Redesigning a nanobody against ribosomal silencing factor RsfS

The target is ribosomal silencing factor RsfS from Aeromonadales: MIINTTNEFDTTAKLQEAAIRSLESSKALDIIAIDVKEHSSITDTMLICTGTSNRHVCAIADRLVDYLAKHGIHGVEVDGTAEGKWVLADLGNVMVHIMQDEARQRYQLENLYRCMAAGIDEQ

The starting nanobody, numbered sequentially along its chain, is: QVKLEESGGGLVQAGRSLRLSCAASEHSSRPIQMGWFRQAPGKERESVAVILLVLDYPSYADSVKGRFTISRDNAKKTLYLQMNSLKPEDTAVYYCAALTINNPDEYSWGQGTQVTVSS

Modelled complex:
Amino acid sequence: MIINTTNEFDTTAKLQEAAIRSLESSKALDIIAIDVKEHSSITDTMLICTGTSNRHVCAIADRLVDYLAKHGIHGVEVDGTAEGKWVLADLGNVMVHIMQDEARQRYQLENLYRCMAAGIDEQ
Amino acid sequence: QVKLEESGGGLVQAGRSLRLSCAASEHSSRPIQMGWFRQAPGKERESVAVILLVLDYPSYADSVKGRFTISRDNAKKTLYLQMNSLKPEDTAVYYCAALTINNPDEYSWGQGTQVTVSS
Repeated sequence: MIINTTNEFDTTAKLQEAAIRSLESSKALDIIAIDVKEHSSITDTMLICTGTSNRHVCAIADRLVDYLAKHGIHGVEVDGTAEGKWVLADLGNVMVHIMQDEARQRYQLENLYRCMAAGIDEQ
Repeated sequence: QVKLEESGGGLVQAGRSLRLSCAASEHSSRPIQMGWFRQAPGKERESVAVILLVLDYPSYADSVKGRFTISRDNAKKTLYLQMNSLKPEDTAVYYCAALTINNPDEYSWGQGTQVTVSS
């Protein structure tokens, strides 16, 4: 359960902006944000970025958790750090995917979401 | 790792329906994709239906589109395959499969459940 004690990130947009700042300071590559509210029951925004190694992917995730904690957001769940190929940080309204390039290219989450939103079957 | 147990297979007349279930016992790694594969005697295992869980996005083999529906109950962590208008060509062992976030390159497999469709 996410606990926000400061009200600083009280909207999805503010939470998204804070997460992006943390990803940028950690040198994450190719950061994109996708509004998925219309076709996802899980979250409102998907942030996707690339880490250059398993160590870098895990460091990006750790720094994100620490950054949010310093701004009063606690209880962020993180999955995937054992291998560091794909790490998921669940911020509630914002879901952060930190991926090595191989995983990012294999799954192409933005392209799949775009097809899903347009009602086009994936080829 | 995730352990997968299929159920719901059996013998059914052509034109009828079956619903397969796959229970995923926890943990330690979040599933990112789950699916159903099948293998008929003397043939290669083939994909039937797959769902990318992070987007709730299903894909189907052409041979089953419009007849089969994949779905998931998040609360029960159970994957389903609704198989309607069954044909003898659908006869196979059906396998549940999952990719997890800590091992996204290799499927984990269930033990399979037999589906036999008689004419």

None of these binders has been made or tested; the structures and the effects on binding are all predictions.

The first mutant, Q33V in CDR1, is much less likely to bind, by the model. The binder's Gln33 only grazes the target's Tyr107, yet with valine there the model cannot place the nanobody with confidence. So light a contact does not explain the loss, and the starting sequence remains the working design.

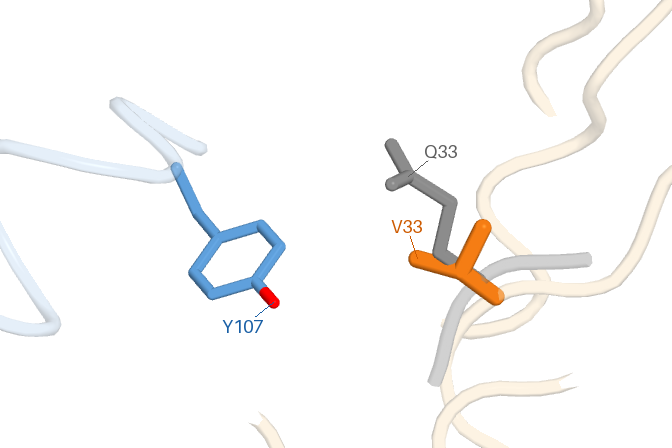
Q33V beside the target's Tyr107, with the old side chain in gray, the new one in orange and target residues in blue. Each close-up shows one of several predicted models, with close polar atoms joined by dashes; the discussion ignores those that don't recur across predictions.

S28D, also in CDR1, is predicted to be neutral. Neither serine nor aspartate keeps up any contact with the target, so the added charge probably just faces solvent. The working design keeps its serine.

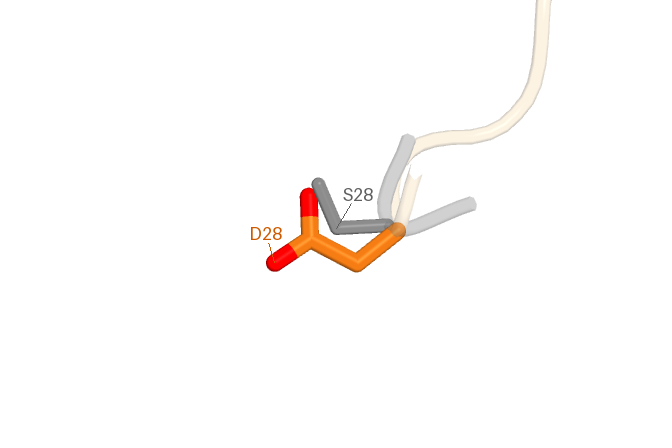
S28D, with no target residue near enough to be drawn.

With L55P in CDR2 and D105G in CDR3 together, predicted binding is far weaker, and no reliable complex emerges. The binder's Leu55 normally rests in a hydrophobic patch formed by the target's Met46, Leu109, Leu112 and Tyr113, while its Asp105 forms salt bridges with the target's Lys85 and Arg106. Proline has less reach than leucine and constrains the backbone, and glycine has no charge to offer. Either could be responsible, and both are dropped.

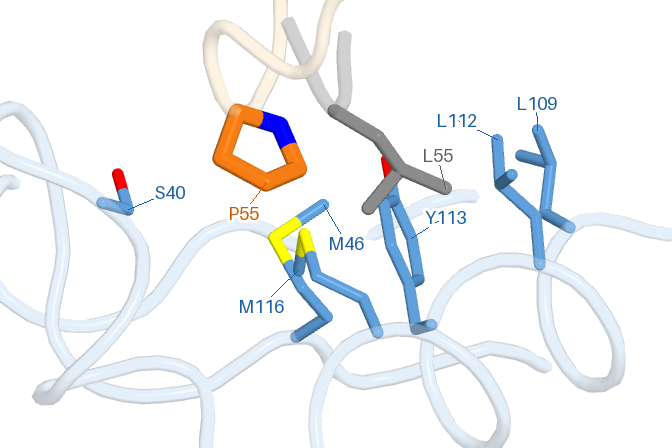
L55P among the target's Met46, Leu109, Leu112 and Tyr113.

D56M in CDR2 leaves predicted affinity essentially unchanged. The aspartate has no lasting partner on the target at this stage, and methionine only brushes the target's Ile42, apparently burying too little surface to matter. The aspartate stays.

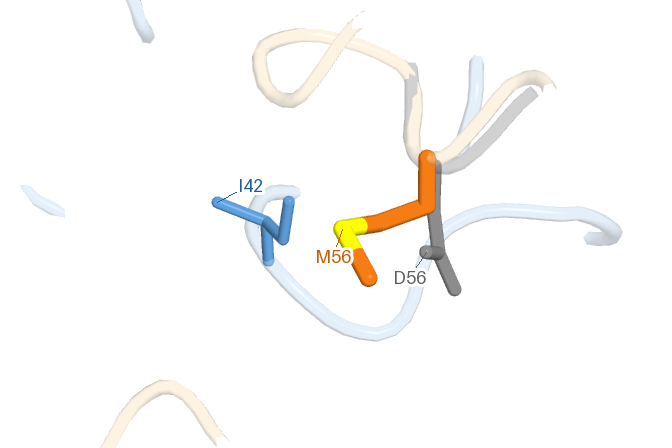
D56M next to the target's Ile42.

Predicted affinity decreases with V54L in CDR2. Valine lies against the target's Trp86 and His97, whereas leucine keeps only His97. Other contacts move too: the binder's Asp105 gains a hydrogen bond to the target's Tyr107, but the binder's Ile32, Asn102 and Pro104 each lose some packing. The longer side chain may be nudging the neighboring loops out of place, and it is not kept.

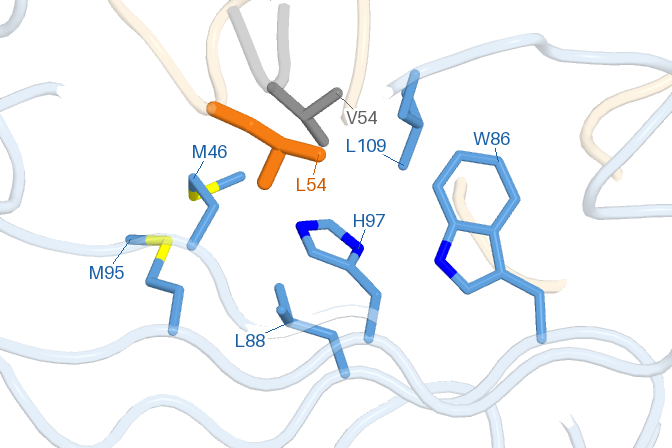
V54L near the target's Trp86, Leu88 and His97.

Y57K in CDR2 is predicted to be strongly deleterious. The tyrosine ring covers Leu112 and Met116 on a target helix, and the lysine mutant has no dependable binding arrangement. A flexible, charged chain is probably a poor substitute for a flat ring on this nonpolar surface. The working design is unchanged.

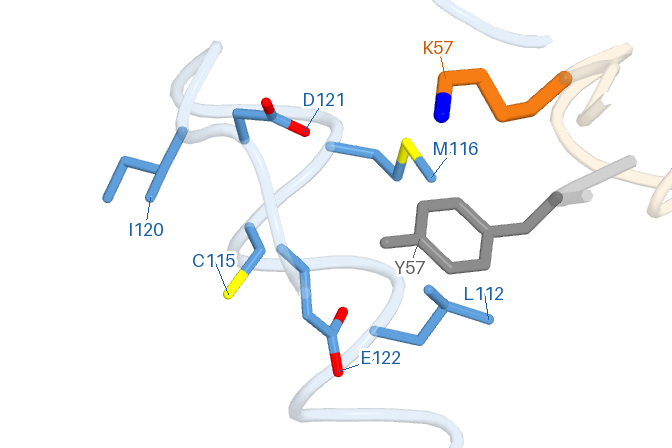
Y57K by the target's Leu112, Cys115 and Met116.

The mutant combining R30G in CDR1 with L53I in CDR2 is far less likely to bind, by the model, which finds no convincing way to seat it. The binder's Arg30 ordinarily makes a salt bridge with the target's Asp79 and lies along the target's Leu88, while its Leu53 only skims the target's Ile42. Losing the arginine is the more obvious suspect, but the two effects cannot be separated. Neither mutation is retained.

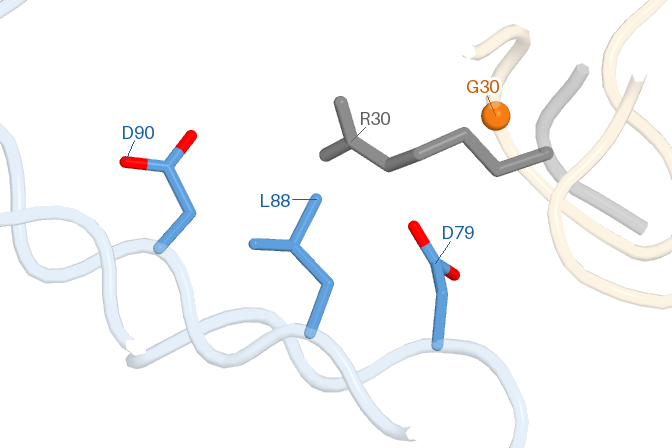
R30G near the target's Asp79, Leu88 and Asp90.

With P104Y in CDR3, predicted binding is stronger. Proline touches the target's Lys85 and makes a backbone hydrogen bond to the target's Tyr107. Tyrosine spreads across the target's Lys85, Trp86, Ala103, Arg106 and Tyr107 and hydrogen-bonds to its Glu102. A large ring with a polar tip seems well suited to this mix of aromatic and long, charged side chains. This mutant becomes the working design.

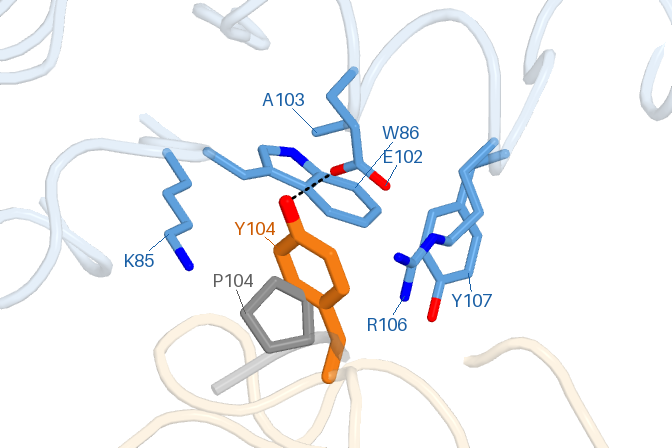
P104Y among the target's Lys85, Trp86, Glu102, Ala103, Arg106 and Tyr107.

Y57W in CDR2 is predicted to be beneficial. Tyrosine here contacts the target's Leu112 and Met116 and hydrogen-bonds to the backbone of its Glu122. Tryptophan gives up that bond but lies against all three residues and reaches Cys115 as well. The binder's Ser59 also gains a hydrogen bond to the target's Asp121, although nearby CDR2 residues lose some packing. Taken with the lysine result, this suggests that the site rewards broad nonpolar coverage. The tryptophan joins the working design.

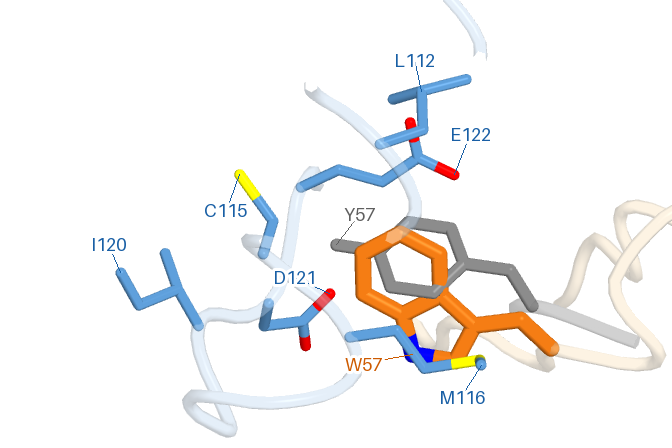
Y57W against the target's Leu112, Cys115, Met116 and Glu122.

Predicted affinity decreases sharply when R30M in CDR1 is paired with N102T in CDR3. Methionine still lies against the target's Asp79 and Leu88, but a backbone hydrogen bond replaces the salt bridge. Threonine still touches the target's Glu83, without asparagine's hydrogen bond to that residue's backbone or its contact with the target's Gly80. The whole nanobody shifts, and its Leu55 and Trp57 leave the target's Leu112. The lost polar links may have helped set its orientation, though neither mutation can be blamed alone. Both are discarded.

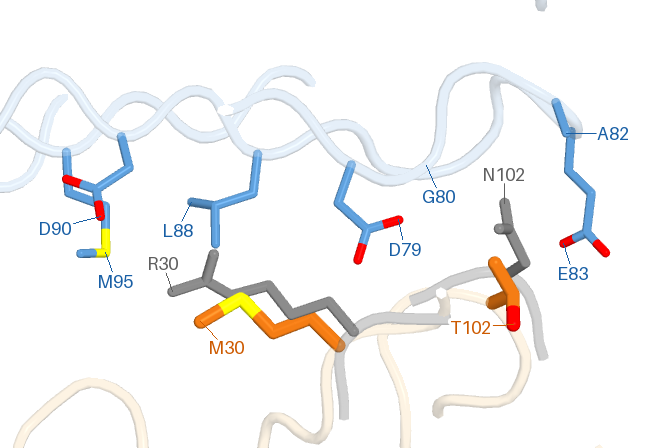
R30M and N102T near the target's Asp79, Gly80, Glu83 and Leu88.

The CDR2 pair V54T and D56T makes predicted binding much weaker. In the working design, the binder's Val54 sits against the target's His97, and its Asp56 now hydrogen-bonds to the target's Ser41 and touches Ile42 beside it. Both threonines make only glancing contacts, and the binder's Leu55 and Trp57 again come away from the target's Leu112. A hydroxyl in a largely nonpolar spot at 54 could be the cause, as could the missing hydrogen bond at 56. The pair is not carried forward.

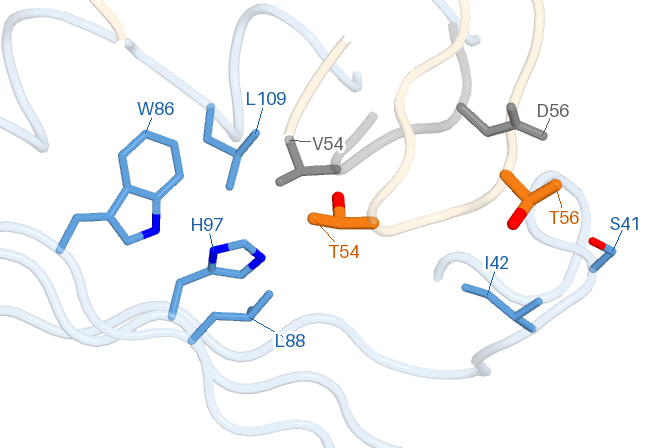
V54T and D56T near the target's Ser41, Ile42, Leu88 and His97.

By the model, the CDR3 mutant Y104H is much less likely to bind. Histidine keeps the target's Trp86 and Tyr107 but loses tyrosine's contacts with Lys85, Ala103 and Arg106, so the smaller, more polar ring appears to cover too little of the site. New salt bridges from the binder's Arg30 to the target's Glu77 and Asp90 do not make up the difference. The tyrosine stays in the working design.

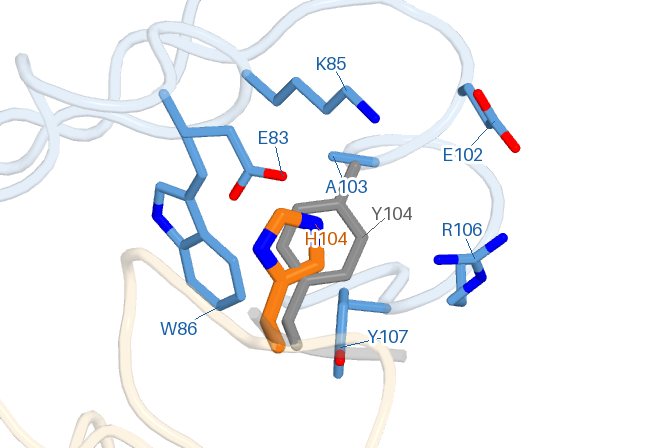
Y104H among the target's Lys85, Trp86, Ala103, Arg106 and Tyr107.

Y104P and D105Y together restore the proline and move the tyrosine one step along CDR3, and predicted affinity increases. Proline covers less than tyrosine did, touching the target's Lys85 and Tyr107. At binder position 105, however, an aspartate that by now scarcely reaches the target's Arg106 gives way to a ring lying against Lys85, Glu102, Ala103 and Arg106. It hydrogen-bonds to the Ala103 backbone, and its own backbone bonds to Arg106. The binder's Gln33 also gains a hydrogen bond to the target's Gln123. This comparison cannot divide the credit, and both mutations enter the working design.

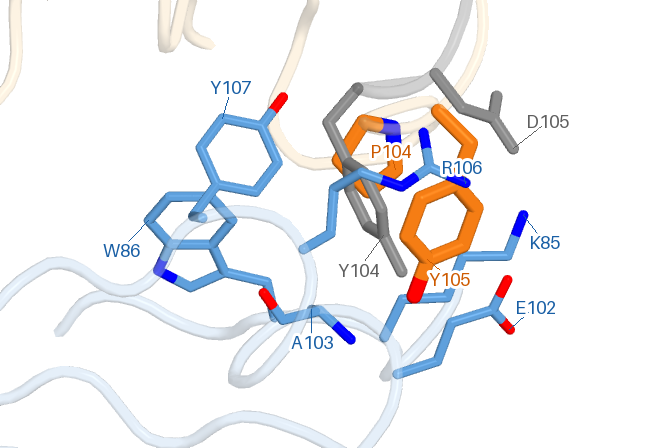
Y104P and D105Y by the target's Lys85, Glu102, Ala103, Arg106 and Tyr107.

L52Y in CDR2 makes no appreciable difference to predicted binding. Tyrosine keeps leucine's contact with the target's Leu112 and adds Glu122. The binder's Trp57 picks up the target's Ile120 and Asp121, but both it and the binder's Gln33 lose their links to the target's Gln123. The gains and losses seem to cancel, and leucine is retained.

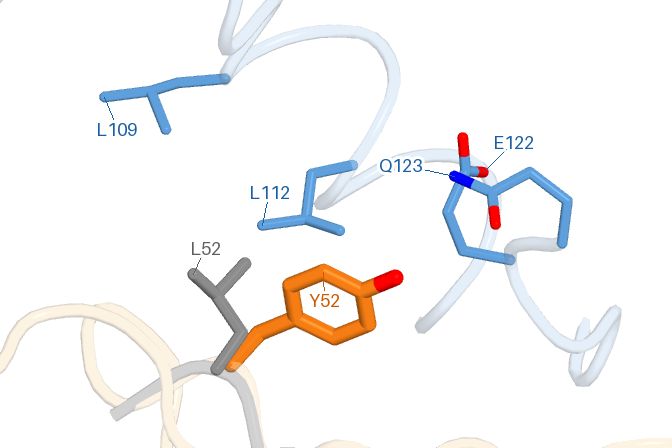
L52Y near the target's Leu112, Glu122 and Gln123.

Y105D, which returns the original CDR3 aspartate, is predicted to be highly deleterious. Salt bridges to the target's Lys85 and Arg106 reappear, but the ring's packing and its hydrogen bond to the target's Ala103 are gone. This mutation isolates position 105: with proline before it, the model clearly prefers tyrosine. Exposed salt bridges compete with water, which may be why they are worth less here than a well-seated ring. The working design keeps Tyr105.

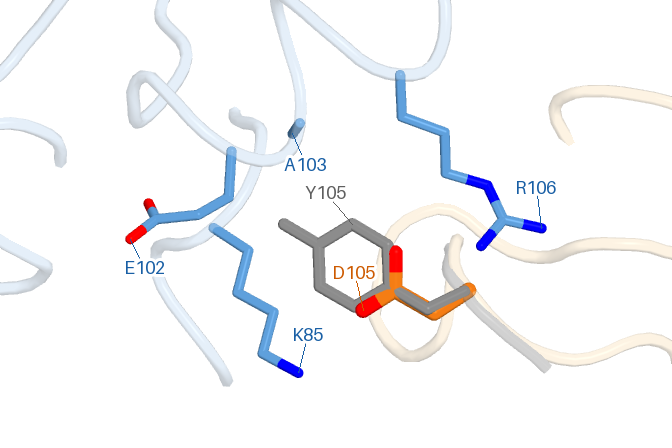
Y105D facing the target's Lys85, Glu102, Ala103 and Arg106.

Predicted binding is far weaker with L99E in CDR3. Leucine makes only faint contact with the target's Tyr107, whereas glutamate presses against it and forms a hydrogen bond. Meanwhile the binder's Ile32 loses that same tyrosine, and its Gln33 and Leu52 lose the target's Gln123 and Leu112, respectively. Partly burying a charge may cost more than the new bond returns. The mutation is dropped.

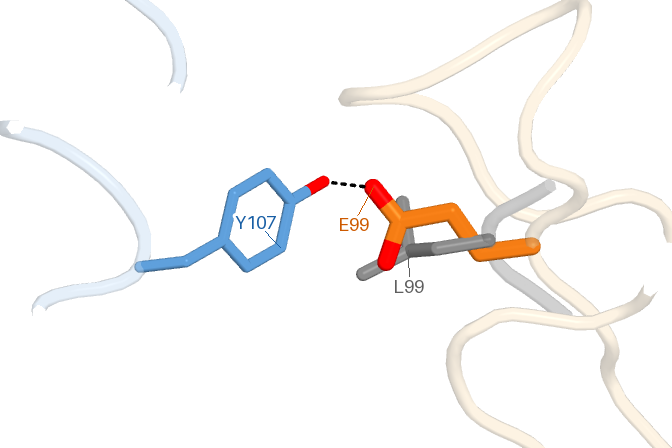
L99E beside the target's Tyr107.

P104A in CDR3 brings a large decrease in predicted affinity. Alanine preserves the contact and backbone hydrogen bond with the target's Tyr107 and touches Trp86, but both it and the binder's Tyr105 lose the target's Lys85. Proline's rigidity may help position the neighboring ring. Since tyrosine also serves at 104 while histidine does not, keeping contact with Lys85 may be the common thread. Proline stays.

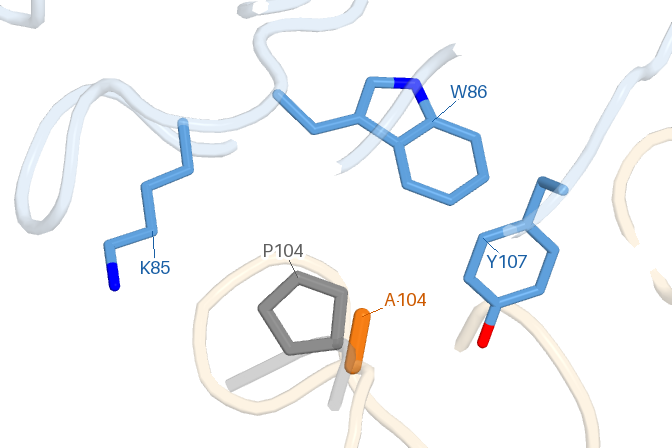
P104A near the target's Lys85, Trp86 and Tyr107.

The best design overall differs from the start only by Y57W and D105Y. It is far more likely to bind, by the model, and its predicted interface is a confident one.

Its sequence is: QVKLEESGGGLVQAGRSLRLSCAASEHSSRPIQMGWFRQAPGKERESVAVILLVLDWPSYADSVKGRFTISRDNAKKTLYLQMNSLKPEDTAVYYCAALTINNPYEYSWGQGTQVTVSS

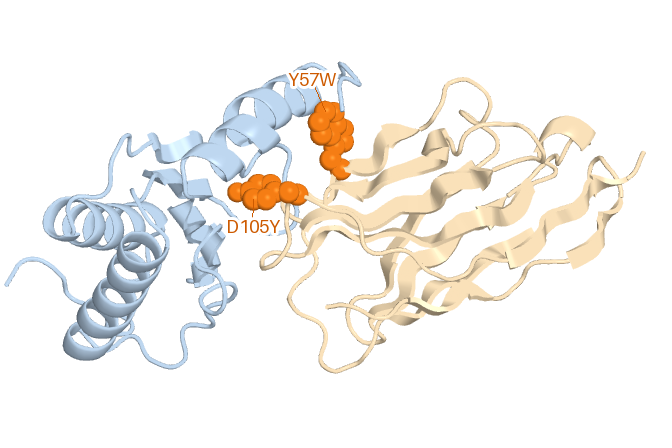
The final complex, with the target in pale blue, the binder in pale orange and the side chains that differ from the start as orange spheres.

The predictions favor a binder with large aromatic residues at two sites. One is tryptophan at binder position 57, over the target's Leu112, Cys115 and Met116. The other is tyrosine at binder position 105, across the target's Lys85, Glu102, Ala103 and Arg106, with proline before it. Between them, the favored designs keep nonpolar residues: Ile32 against the target's Trp86 and Tyr107, a compact Val54 against its His97, Leu55 in the patch around its Met46 and Tyr113, and Ile101 against its Trp86 and Leu88. They also keep the binder's Arg30 paired with the target's Asp79, and the binder's Asp56 and Asn102 as hydrogen-bonding partners, though the mutants that remove these established links all carry a second mutation.

Binder positions 28 and 52 tolerate the substitutions tried, without predicted gain. The predictions argue against lysine at 57, glutamate at 99, leucine at 54, valine at 33, and histidine or alanine at 104. They also disfavor aspartate at 105, even though it matches the target's positive charges: at that site, the model prefers broad contact from a ring to salt bridges.